Student: The target is a TlpA disulfide reductase family protein from Roseobacteraceae, possibly just one domain of it. Its sequence is: MRHALSATIYILAAVMANTGSADVSALLTGDMDGIERPEGTPEALAPEAEVARLDGGTARLSDWSGRPVLLNFWATWCAPCREEMPSLAALAADPESAGNVAVVTVASGRNAPPAVERFLSETGAGDLPVLLDADRILSRTAGVRQLPLTIILDGSGREIGRLSGIADWNGEDARALLSEVAAMGTGG

The starting design is a 67-residue minibinder: MRRIRIPADAVDAEPDAPVEYEGRRVKLLPDKKNVLRGRTASGREYTFRILDYDFDRDTLELEEIRQ

This is the structural model for those sequences.
């Protein structure tokens, strides 16, 4: 009785924990297995920050509220960032994934404008939103210490997880994870 | 081995080749993971390893790889 009750409680507690954050834990496979999860319930990332846009004006991360955001930090000097950017562009261009996630990129630190243009052209990322974080306010608030860094935000701008280093963001593991994250936001 | 620290935005910058190394003006371009390629106006080439990125100063520490 006591052993069976203890096992039942443990199983139910594990299932209850998995209905939120833990549901995505089962999807941290392949290229996604390096995703680190925040402790507790994080606040929205940098809710007060205004960041220059490449196409003019400024933005806040809340401009993409309502669906998950794949927030990618890069720099022109970062060859691994260049290597992975095409998968982010492909993910964003695919109609099946475009409704599930917004892909937003952040040029971290000062980057020479011709180098930014060359980076985007060479990687096919010219249609992605680009935030210019020259003062590194967003990067510092996010705790960026290595590039590339990709942060998955929910529809309220709260971090679900982050991945340091290269991934195929258009691969099966990434798409499965992002689809589940999007379903969590819609209640389903 | 010679080490230098440069502003990160000096990589792939304007044609002025804003980095000075060994008394020469060097244009730096990304090559592969943690590697930059350098070239002078005379066509001399350098290979640099990125040892570190200082996020607070937005600078790179480079070490020349001699082959």
């Amino acid at each position: 009785m006591r052993h069976a009750l203890s096992a039942t409680i443990y199983i139910l507690a594990a299932v209850m924990a998995n209905t939120g954050s833990a549901d995505v834990s089962a999807l941290l496979t392949g290229d996604m297995d390096g995703i680190e999860r925040p402790e507790g319930t994080p606040e929205a990332l940098a809710p007060e920050a205004e960041v220059a846009r490449l196409d003019g004006g400024t933005a806040r991360l809340s401009d993409w509220s309502g669906r998950p955001v794949l927030l990618n930090f890069w720099a022109t000097w970062c060859a691994p960032c260049r290597e992975e950017m095409p998968s982010l562009a492909a993910l964003a261009a695919d109609p099946e994934s475009a409704g599930n996630v917004a892909v937003v990129t952040v040029a971290s630190g000062r980057n020479a404008p011709p180098a930014v243009e060359r980076f985007l052209s060479e990687t096919g990322a010219g249609d992605l939103p680009v935030l210019l974080d020259a003062d590194r306010i967003l990067s510092r608030t996010a705790g960026v210490r290595q590039l590339p860094l990709t942060i998955i935000l929910d529809g309220s701008g709260r971090e679900i997880g982050r991945l340091s280093g290269i991934a195929d963001w258009n691969g099966e593991d990434a798409r499965a994870l992002l689809s589940e994250v999007a379903a969590m936001g819609t209640g389903g | 081995m010679r080490r230098i620290r440069i502003p990160a935005d000096a990589v792939d910058a304007e044609p002025d080749a804003p980095v000075e190394y060994e008394g020469r003006r060097v244009k730096l371009l990304p090559d592969k993971k943690n590697v930059l390629r350098g070239r002078t106006a005379s066509g001399r080439e350098y290979t640099f390893r990125i040892l570190d990125y200082d996020f607070d100063r937005d600078t790179l520490e480079l070490e020349e790889i001699r082959q």

What site does it cover?

Tutor: A mostly loop-built surface, where the target's Trp77 lies near the Val144 to Leu147 stretch and several arginines, including Arg110, Arg118 and Arg136. Every structure and outcome here is computed by a predictive model, not measured.

Student: What does p.Tyr53Trp do? The binder's Tyr53 sits on a strand, against the target's Trp77.

Tutor: It is expected to enhance affinity, and this mutant becomes the baseline. Trp53 keeps the Trp77 contact and also reaches the target's Val144, Arg145, Gln146 and Leu147, while the binder's Ile50 now meets Trp77. The larger ring probably spans a gap that tyrosine leaves open.

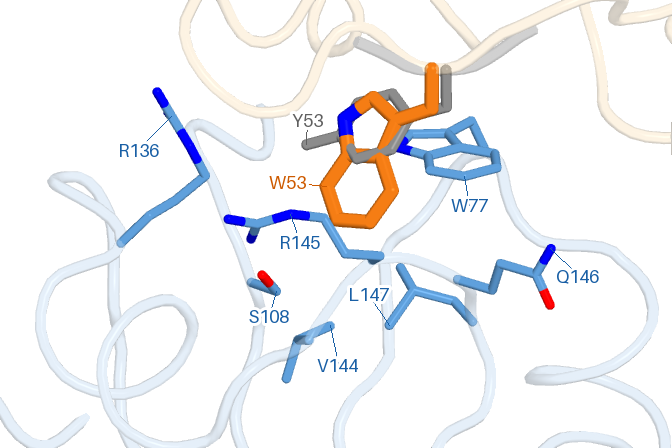
The p.Tyr53Trp mutation near the target's Trp77 and Val144 to Leu147, with the old side chain gray, the new one orange and target residues blue. Each close-up shows one of several predicted models, with close polar atoms joined by dashes; the description keeps to bonds found in a majority of the models.

Student: And p.Trp53Ile/p.Leu60Gln? Trp53 has those contacts, and the binder's Leu60, on the next strand, also leans on Trp77.

Tutor: Predicted binding is far weaker, so the baseline stays. The model cannot place the binder reliably, leaving no contacts to interpret. Losing a broad ring while making a neighbor polar may strip the nonpolar cover from Trp77, but the mutations cannot be judged separately.

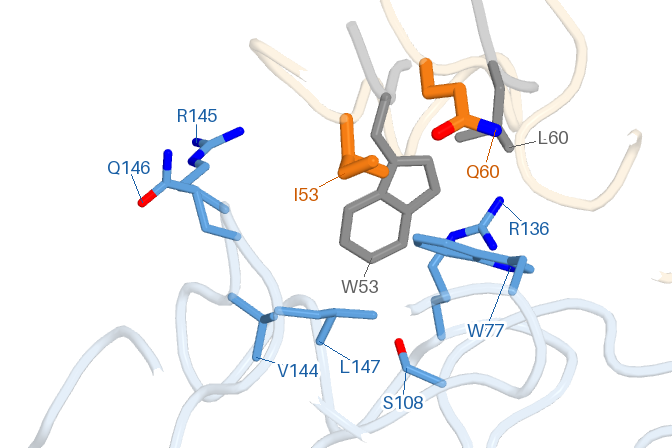
The p.Trp53Ile/p.Leu60Gln mutations, with the target's Trp77 and Val144 to Leu147.

Student: How about p.Asp9Glu/p.Glu14Asn? In a binder loop, Asp9 touches the target's Arg110 and Asn111, while Glu14 touches Pro114 and forms a salt bridge with Arg118.

Tutor: The ranking is essentially unchanged, and neither is kept. Glu9 forms a salt bridge with Arg110 but leaves Asn111, and Asn14 only grazes Arg118. A gain may offset a loss, or both changes may matter little.

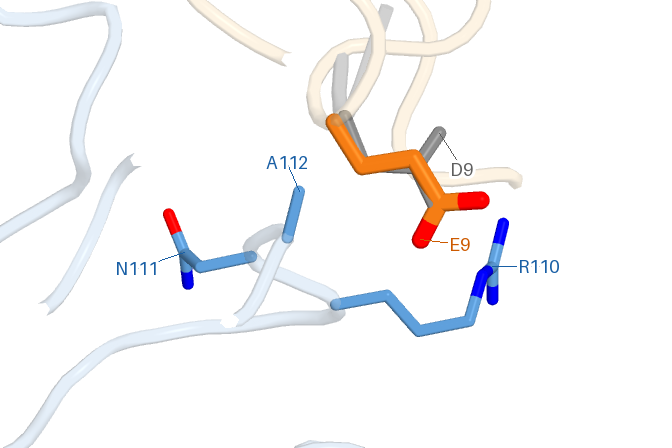
The p.Asp9Glu mutation, with the target's Arg110, Asn111 and Ala112.

Student: What about p.Leu36Val/p.Phe55Tyr? The binder's Leu36 just brushes Trp77. Its loop residue Phe55 lies against the target's Arg136, Ser139, Arg140, Val144 and Arg145, with a backbone hydrogen bond to Arg136.

Tutor: That mutant ranks much lower and is dropped. Val36 has no lasting target contact. Tyr55 hydrogen-bonds to the backbone of Ser139 and Arg140 but no longer packs against Arg136 or Val144. The binder's Asp9 also loses Asn111, and its Asp12 loses Ala115. Accommodating the hydroxyl might shift the binder, though either mutation could be responsible.

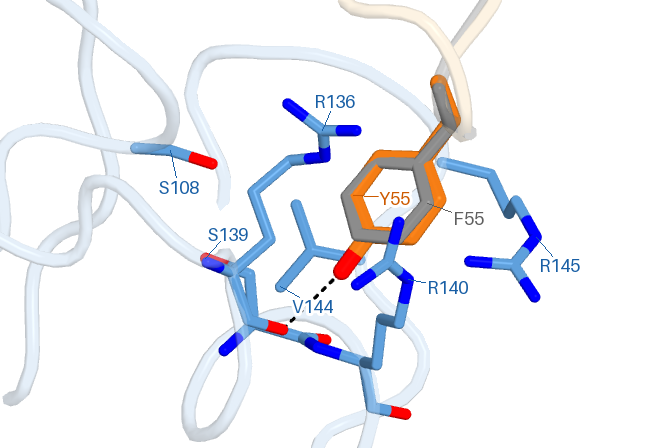
The p.Phe55Tyr mutation, with the target's Arg136, Ser139, Arg140, Val144 and Arg145.

Student: The binder's Ile50 rests on Trp77 from a strand. What happens with p.Ile50Val?

Tutor: It is expected to hurt, so isoleucine stays. Val50 makes no consistent contact with the target, and Trp53 loses its contact with the target's Gln146. Valine is just one carbon smaller, but that carbon seems necessary to reach the ring.

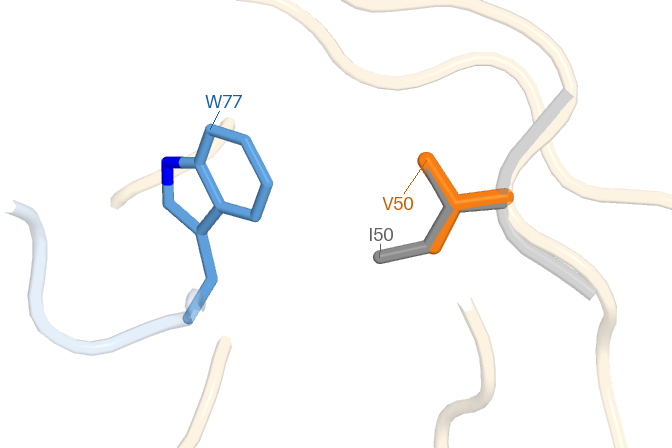
The p.Ile50Val mutation beside the target's Trp77.

Student: And p.Leu60Phe, where the binder's leucine touches that same Trp77?

Tutor: Predicted binding is weaker, and Leu60 remains. Phe60 still meets Trp77, and the binder's Pro30 joins it, but Ile50 loses the ring. Asp9 and Asp12 also slip off the target's Asn111 and Ala115, respectively. The bulkier side chain probably crowds this cluster and nudges the binder out of position.

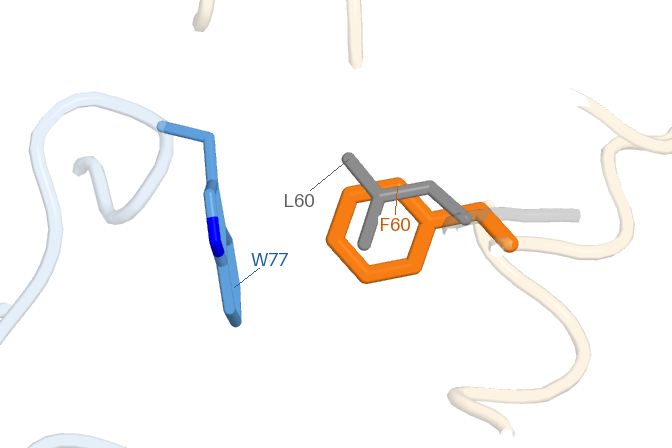
The p.Leu60Phe mutation beside the target's Trp77.

Student: What does p.Asp9Ala do? The aspartate lies against the target's Arg110 and Asn111.

Tutor: This mutant ranks lower and is set aside. Ala9 still touches Arg110 but not Asn111. A methyl group offers less surface and no negative charge to complement the arginine, and either shortfall could explain the result.

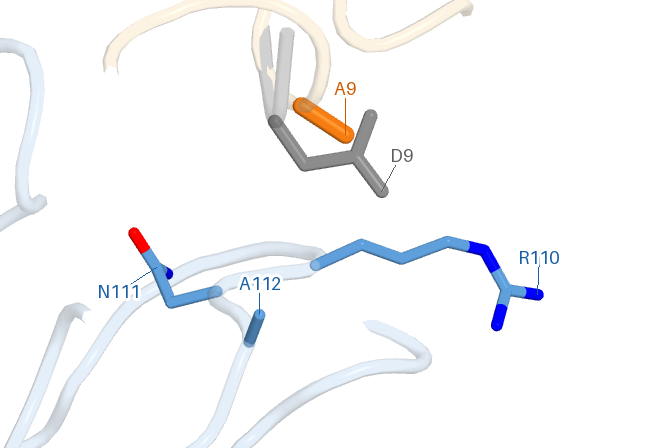
The p.Asp9Ala mutation, with the target's Arg110, Asn111 and Ala112.

Student: How does p.Asp31Leu fare? The binder's Asp31, on a strand, has only glancing contact with the target's Ala79.

Tutor: It is expected to help, and it joins Trp53 in the baseline. Leu31 is just as marginal against Ala79, so the contacts don't explain the gain. An effect on the binder's own strand is possible, but that is a guess.

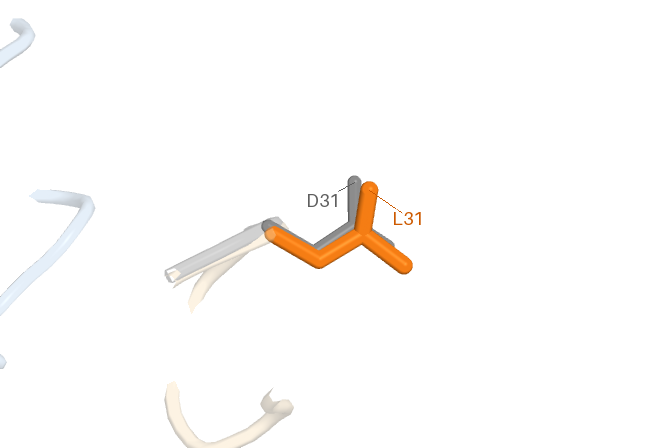
The p.Asp31Leu mutation, with no target residue near enough to be drawn.

Student: What about p.Asp9Asn? In this baseline, Asp9 touches Arg110 and Asn111 and forms a salt bridge with the arginine.

Tutor: The change is expected to reduce affinity, so Asp9 stays. Asn9 keeps touching both target residues, but the salt bridge is gone. Since asparagine is nearly the same shape as aspartate, this points to the charge, which fits the results with alanine and glutamate too.

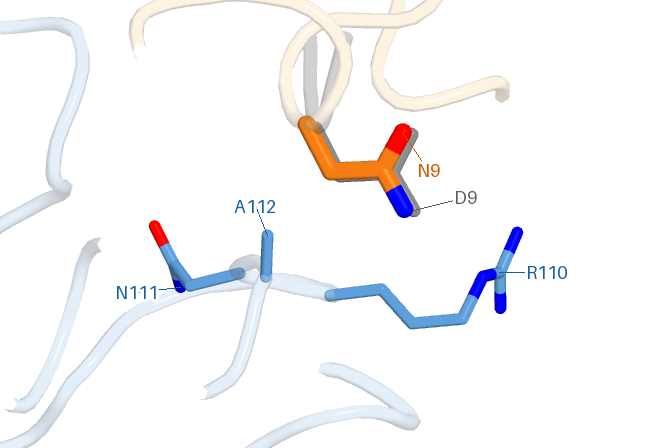
The p.Asp9Asn mutation, with the target's Arg110, Asn111 and Ala112.

Student: And p.Ala8Val/p.Phe55Val? The binder's loop residue Ala8 skims Trp77. Phe55 now lies against the target's Arg136, Ser139 and Arg140, with its backbone bond to Arg136.

Tutor: Predicted binding is stronger, and both mutations enter the baseline. Val8 nestles against Trp77 and Arg110. Val55 keeps the backbone bond and trades the ring's contacts for one with Arg145. The binder's Asp58 gains packing, a backbone hydrogen bond and a salt bridge with Arg110, while its Asp56 loses a backbone bond to Arg136. Val8 may fill a gap, or the smaller Val55 may let the binder settle toward Arg110, so neither gets sole credit.

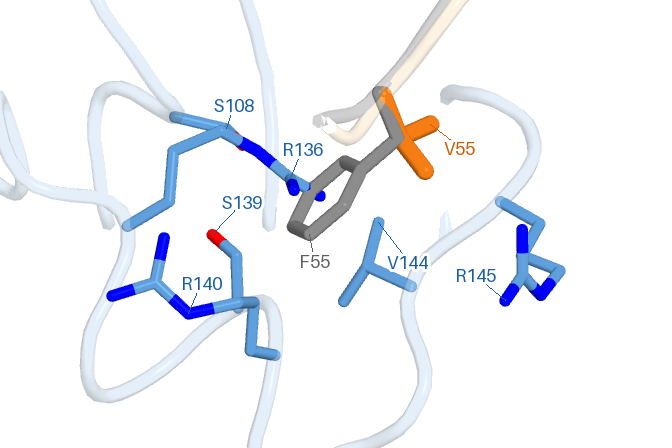
The p.Phe55Val mutation, with the target's Arg136, Ser139, Arg140, Val144 and Arg145.

Student: What happens with p.Asp12Asn/p.Lys32Ala? The binder's Asp12, in a loop, touches the target's Ala115 and holds Arg118 by a salt bridge and a backbone hydrogen bond. Its strand residue Lys32 hardly reaches Ala79.

Tutor: The pair ranks lower and is not kept. Asn12 retains the Ala115 contact and the backbone bond, but an ordinary hydrogen bond replaces the salt bridge. Ala32 stays peripheral, and Asp56 regains its bond to Arg136. The lost charge is the likelier cause, though this mutant alone cannot establish that.

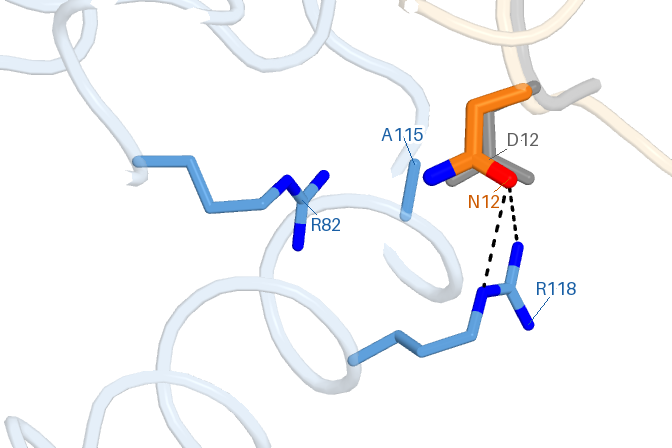
The p.Asp12Asn mutation, with the target's Arg82, Ala115 and Arg118.

Student: How about p.Asp9Glu/p.Asp12Asn? These binder aspartates pair with the target's Arg110 and Arg118, respectively.

Tutor: Together they are expected to hurt, and the baseline stands. Glu9 keeps its salt bridge but loses Asn111, and Asn12 again offers Arg118 only hydrogen bonds. The binder's Arg57 gains a backbone bond to Arg110, while Asp58 loses its salt bridge there. Both lower-ranking pairs share Asn12, which adds to the suspicion that this position needs a charge.

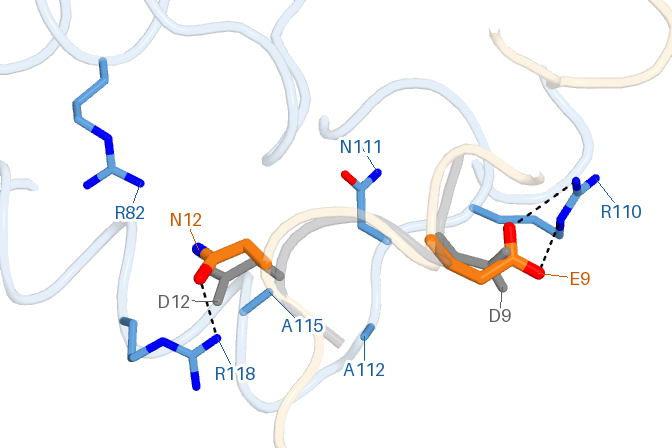
The p.Asp9Glu/p.Asp12Asn mutations, with the target's Arg110, Asn111, Ala115 and Arg118.

Student: The binder's Pro7, on its first strand, only grazes Arg110. What does p.Pro7Ala do?

Tutor: Predicted binding is about the same, so proline stays. Ala7 makes equally faint contact with Arg110. The position appears to contribute little to the interface, and proline's rigid ring seems dispensable here.

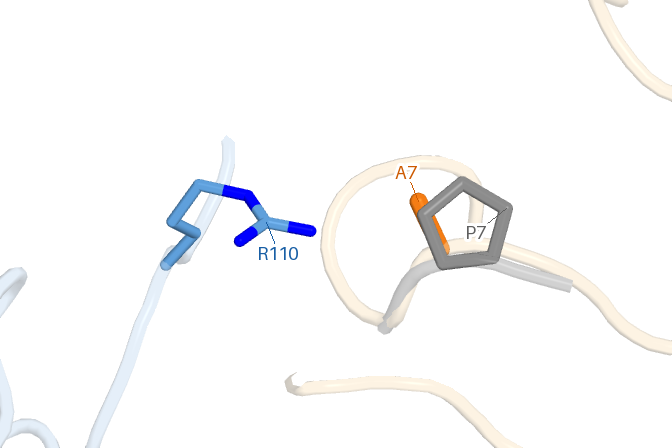
The p.Pro7Ala mutation near the target's Arg110.

Student: And p.Asp56Trp? In the baseline, the binder's loop residue Asp56 has no persistent contact with the target.

Tutor: It is expected to be neutral and is not adopted. Trp56 does lie against the target's Arg140, a common pairing for an aromatic ring. Perhaps the contact is too exposed to add much, or it merely makes up for removing an acid near several arginines.

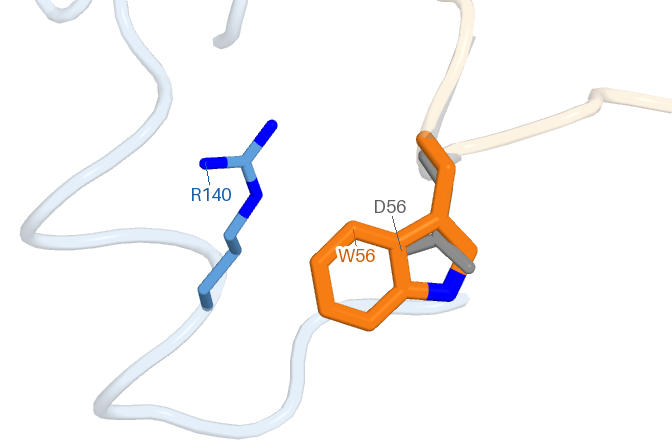
The p.Asp56Trp mutation beside the target's Arg140.

Student: What about p.Lys33Gly? The binder's Lys33 rests on the target's Pro80 from a loop.

Tutor: The mutant ranks level with the baseline, which keeps its lysine. Gly33 only brushes Ala79 and Pro80. Removing the whole side chain has so little effect that this contact is probably incidental.

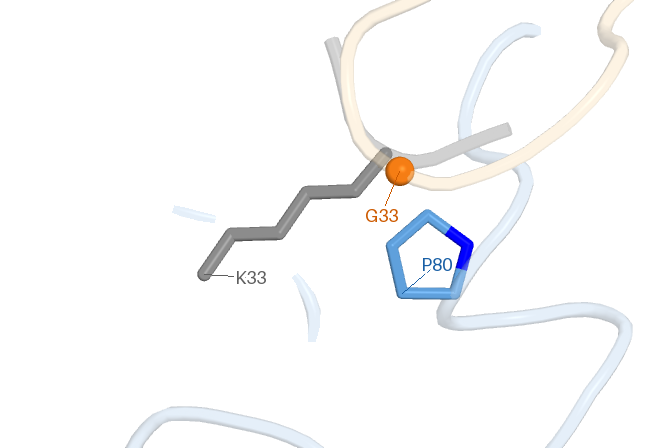
The p.Lys33Gly mutation near the target's Pro80.

Student: How does p.Asp9Glu/p.Lys32Ala fare? Asp9 has its Asn111 contact and its salt bridge with Arg110, and Lys32 sits at the fringe by Ala79.

Tutor: No real change in affinity is expected, and neither is carried forward. Glu9 preserves the aspartate's contacts, Ala32 remains marginal, and the binder's Arg57 adds a backbone bond to Arg110. Both mutations look tolerated, which makes Asn12 the probable cause of the losses when each was paired with it.

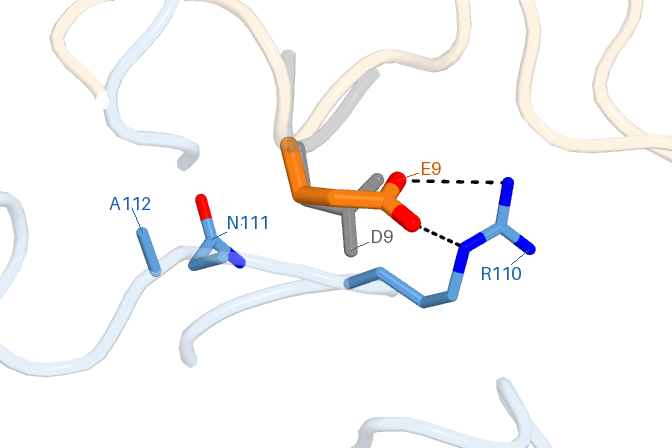
The p.Asp9Glu mutation of this pair, with the target's Arg110, Asn111 and Ala112.

Student: And p.Asp9Glu alone, starting from the same contacts with Arg110 and Asn111?

Tutor: It ranks about the same, so Asp9 remains. Glu9 touches both target residues and keeps the salt bridge, and the Arg57 backbone bond appears again. Arginine's flexible side chain can presumably meet either acid, so charge seems to matter more than length.

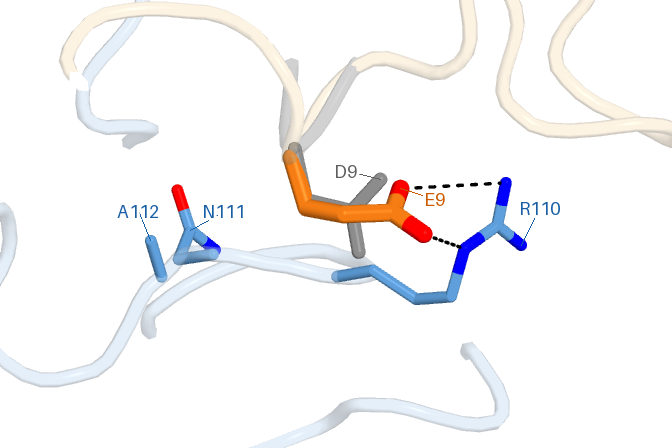
The p.Asp9Glu mutation alone, with the target's Arg110, Asn111 and Ala112.

Student: Which design is best overall?

Tutor: The one carrying p.Ala8Val/p.Asp31Leu/p.Tyr53Trp/p.Phe55Val. It ranks far higher than the start, and its interface is predicted with confidence. Its sequence is: MRRIRIPVDAVDAEPDAPVEYEGRRVKLLPLKKNVLRGRTASGREYTFRILDWDVDRDTLELEEIRQ

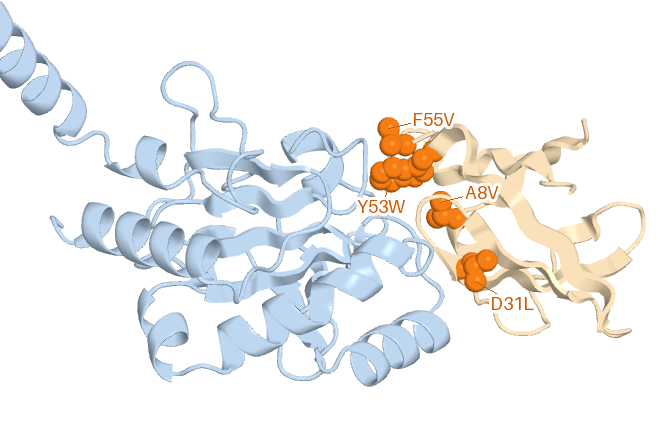
The final complex, with the target pale blue, the binder pale orange and side chains that differ from the start as orange spheres.

Student: So what does this target want from a binder?

Tutor: The predictions favor a fitted nonpolar cluster around the target's Trp77, made from the binder's Val8, Val11, Ile50, Trp53 and Leu60. Position 53 suits a large aromatic ring that also reaches Arg145 to Leu147, position 50 needs isoleucine's reach, and position 60 prefers leucine to phenylalanine. Valines at 8 and 55 are favored as a pair, and Leu31 is favored for reasons the contacts don't reveal.

Around that cluster, the predictions favor acids facing the target's arginines: aspartate or glutamate at binder position 9 for Arg110 and, less directly shown, aspartate at 12 for Arg118. Asp58 and Glu14 also pair with those arginines, though neither is tested alone. Positions 7, 32, 33 and 56 look tolerant of the substitutions tried.

The predictions argue against neutralizing position 9 or 12, shortening Ile50 or enlarging Leu60. The largest predicted losses come from combining Ile53 with Gln60, or Val36 with Tyr55.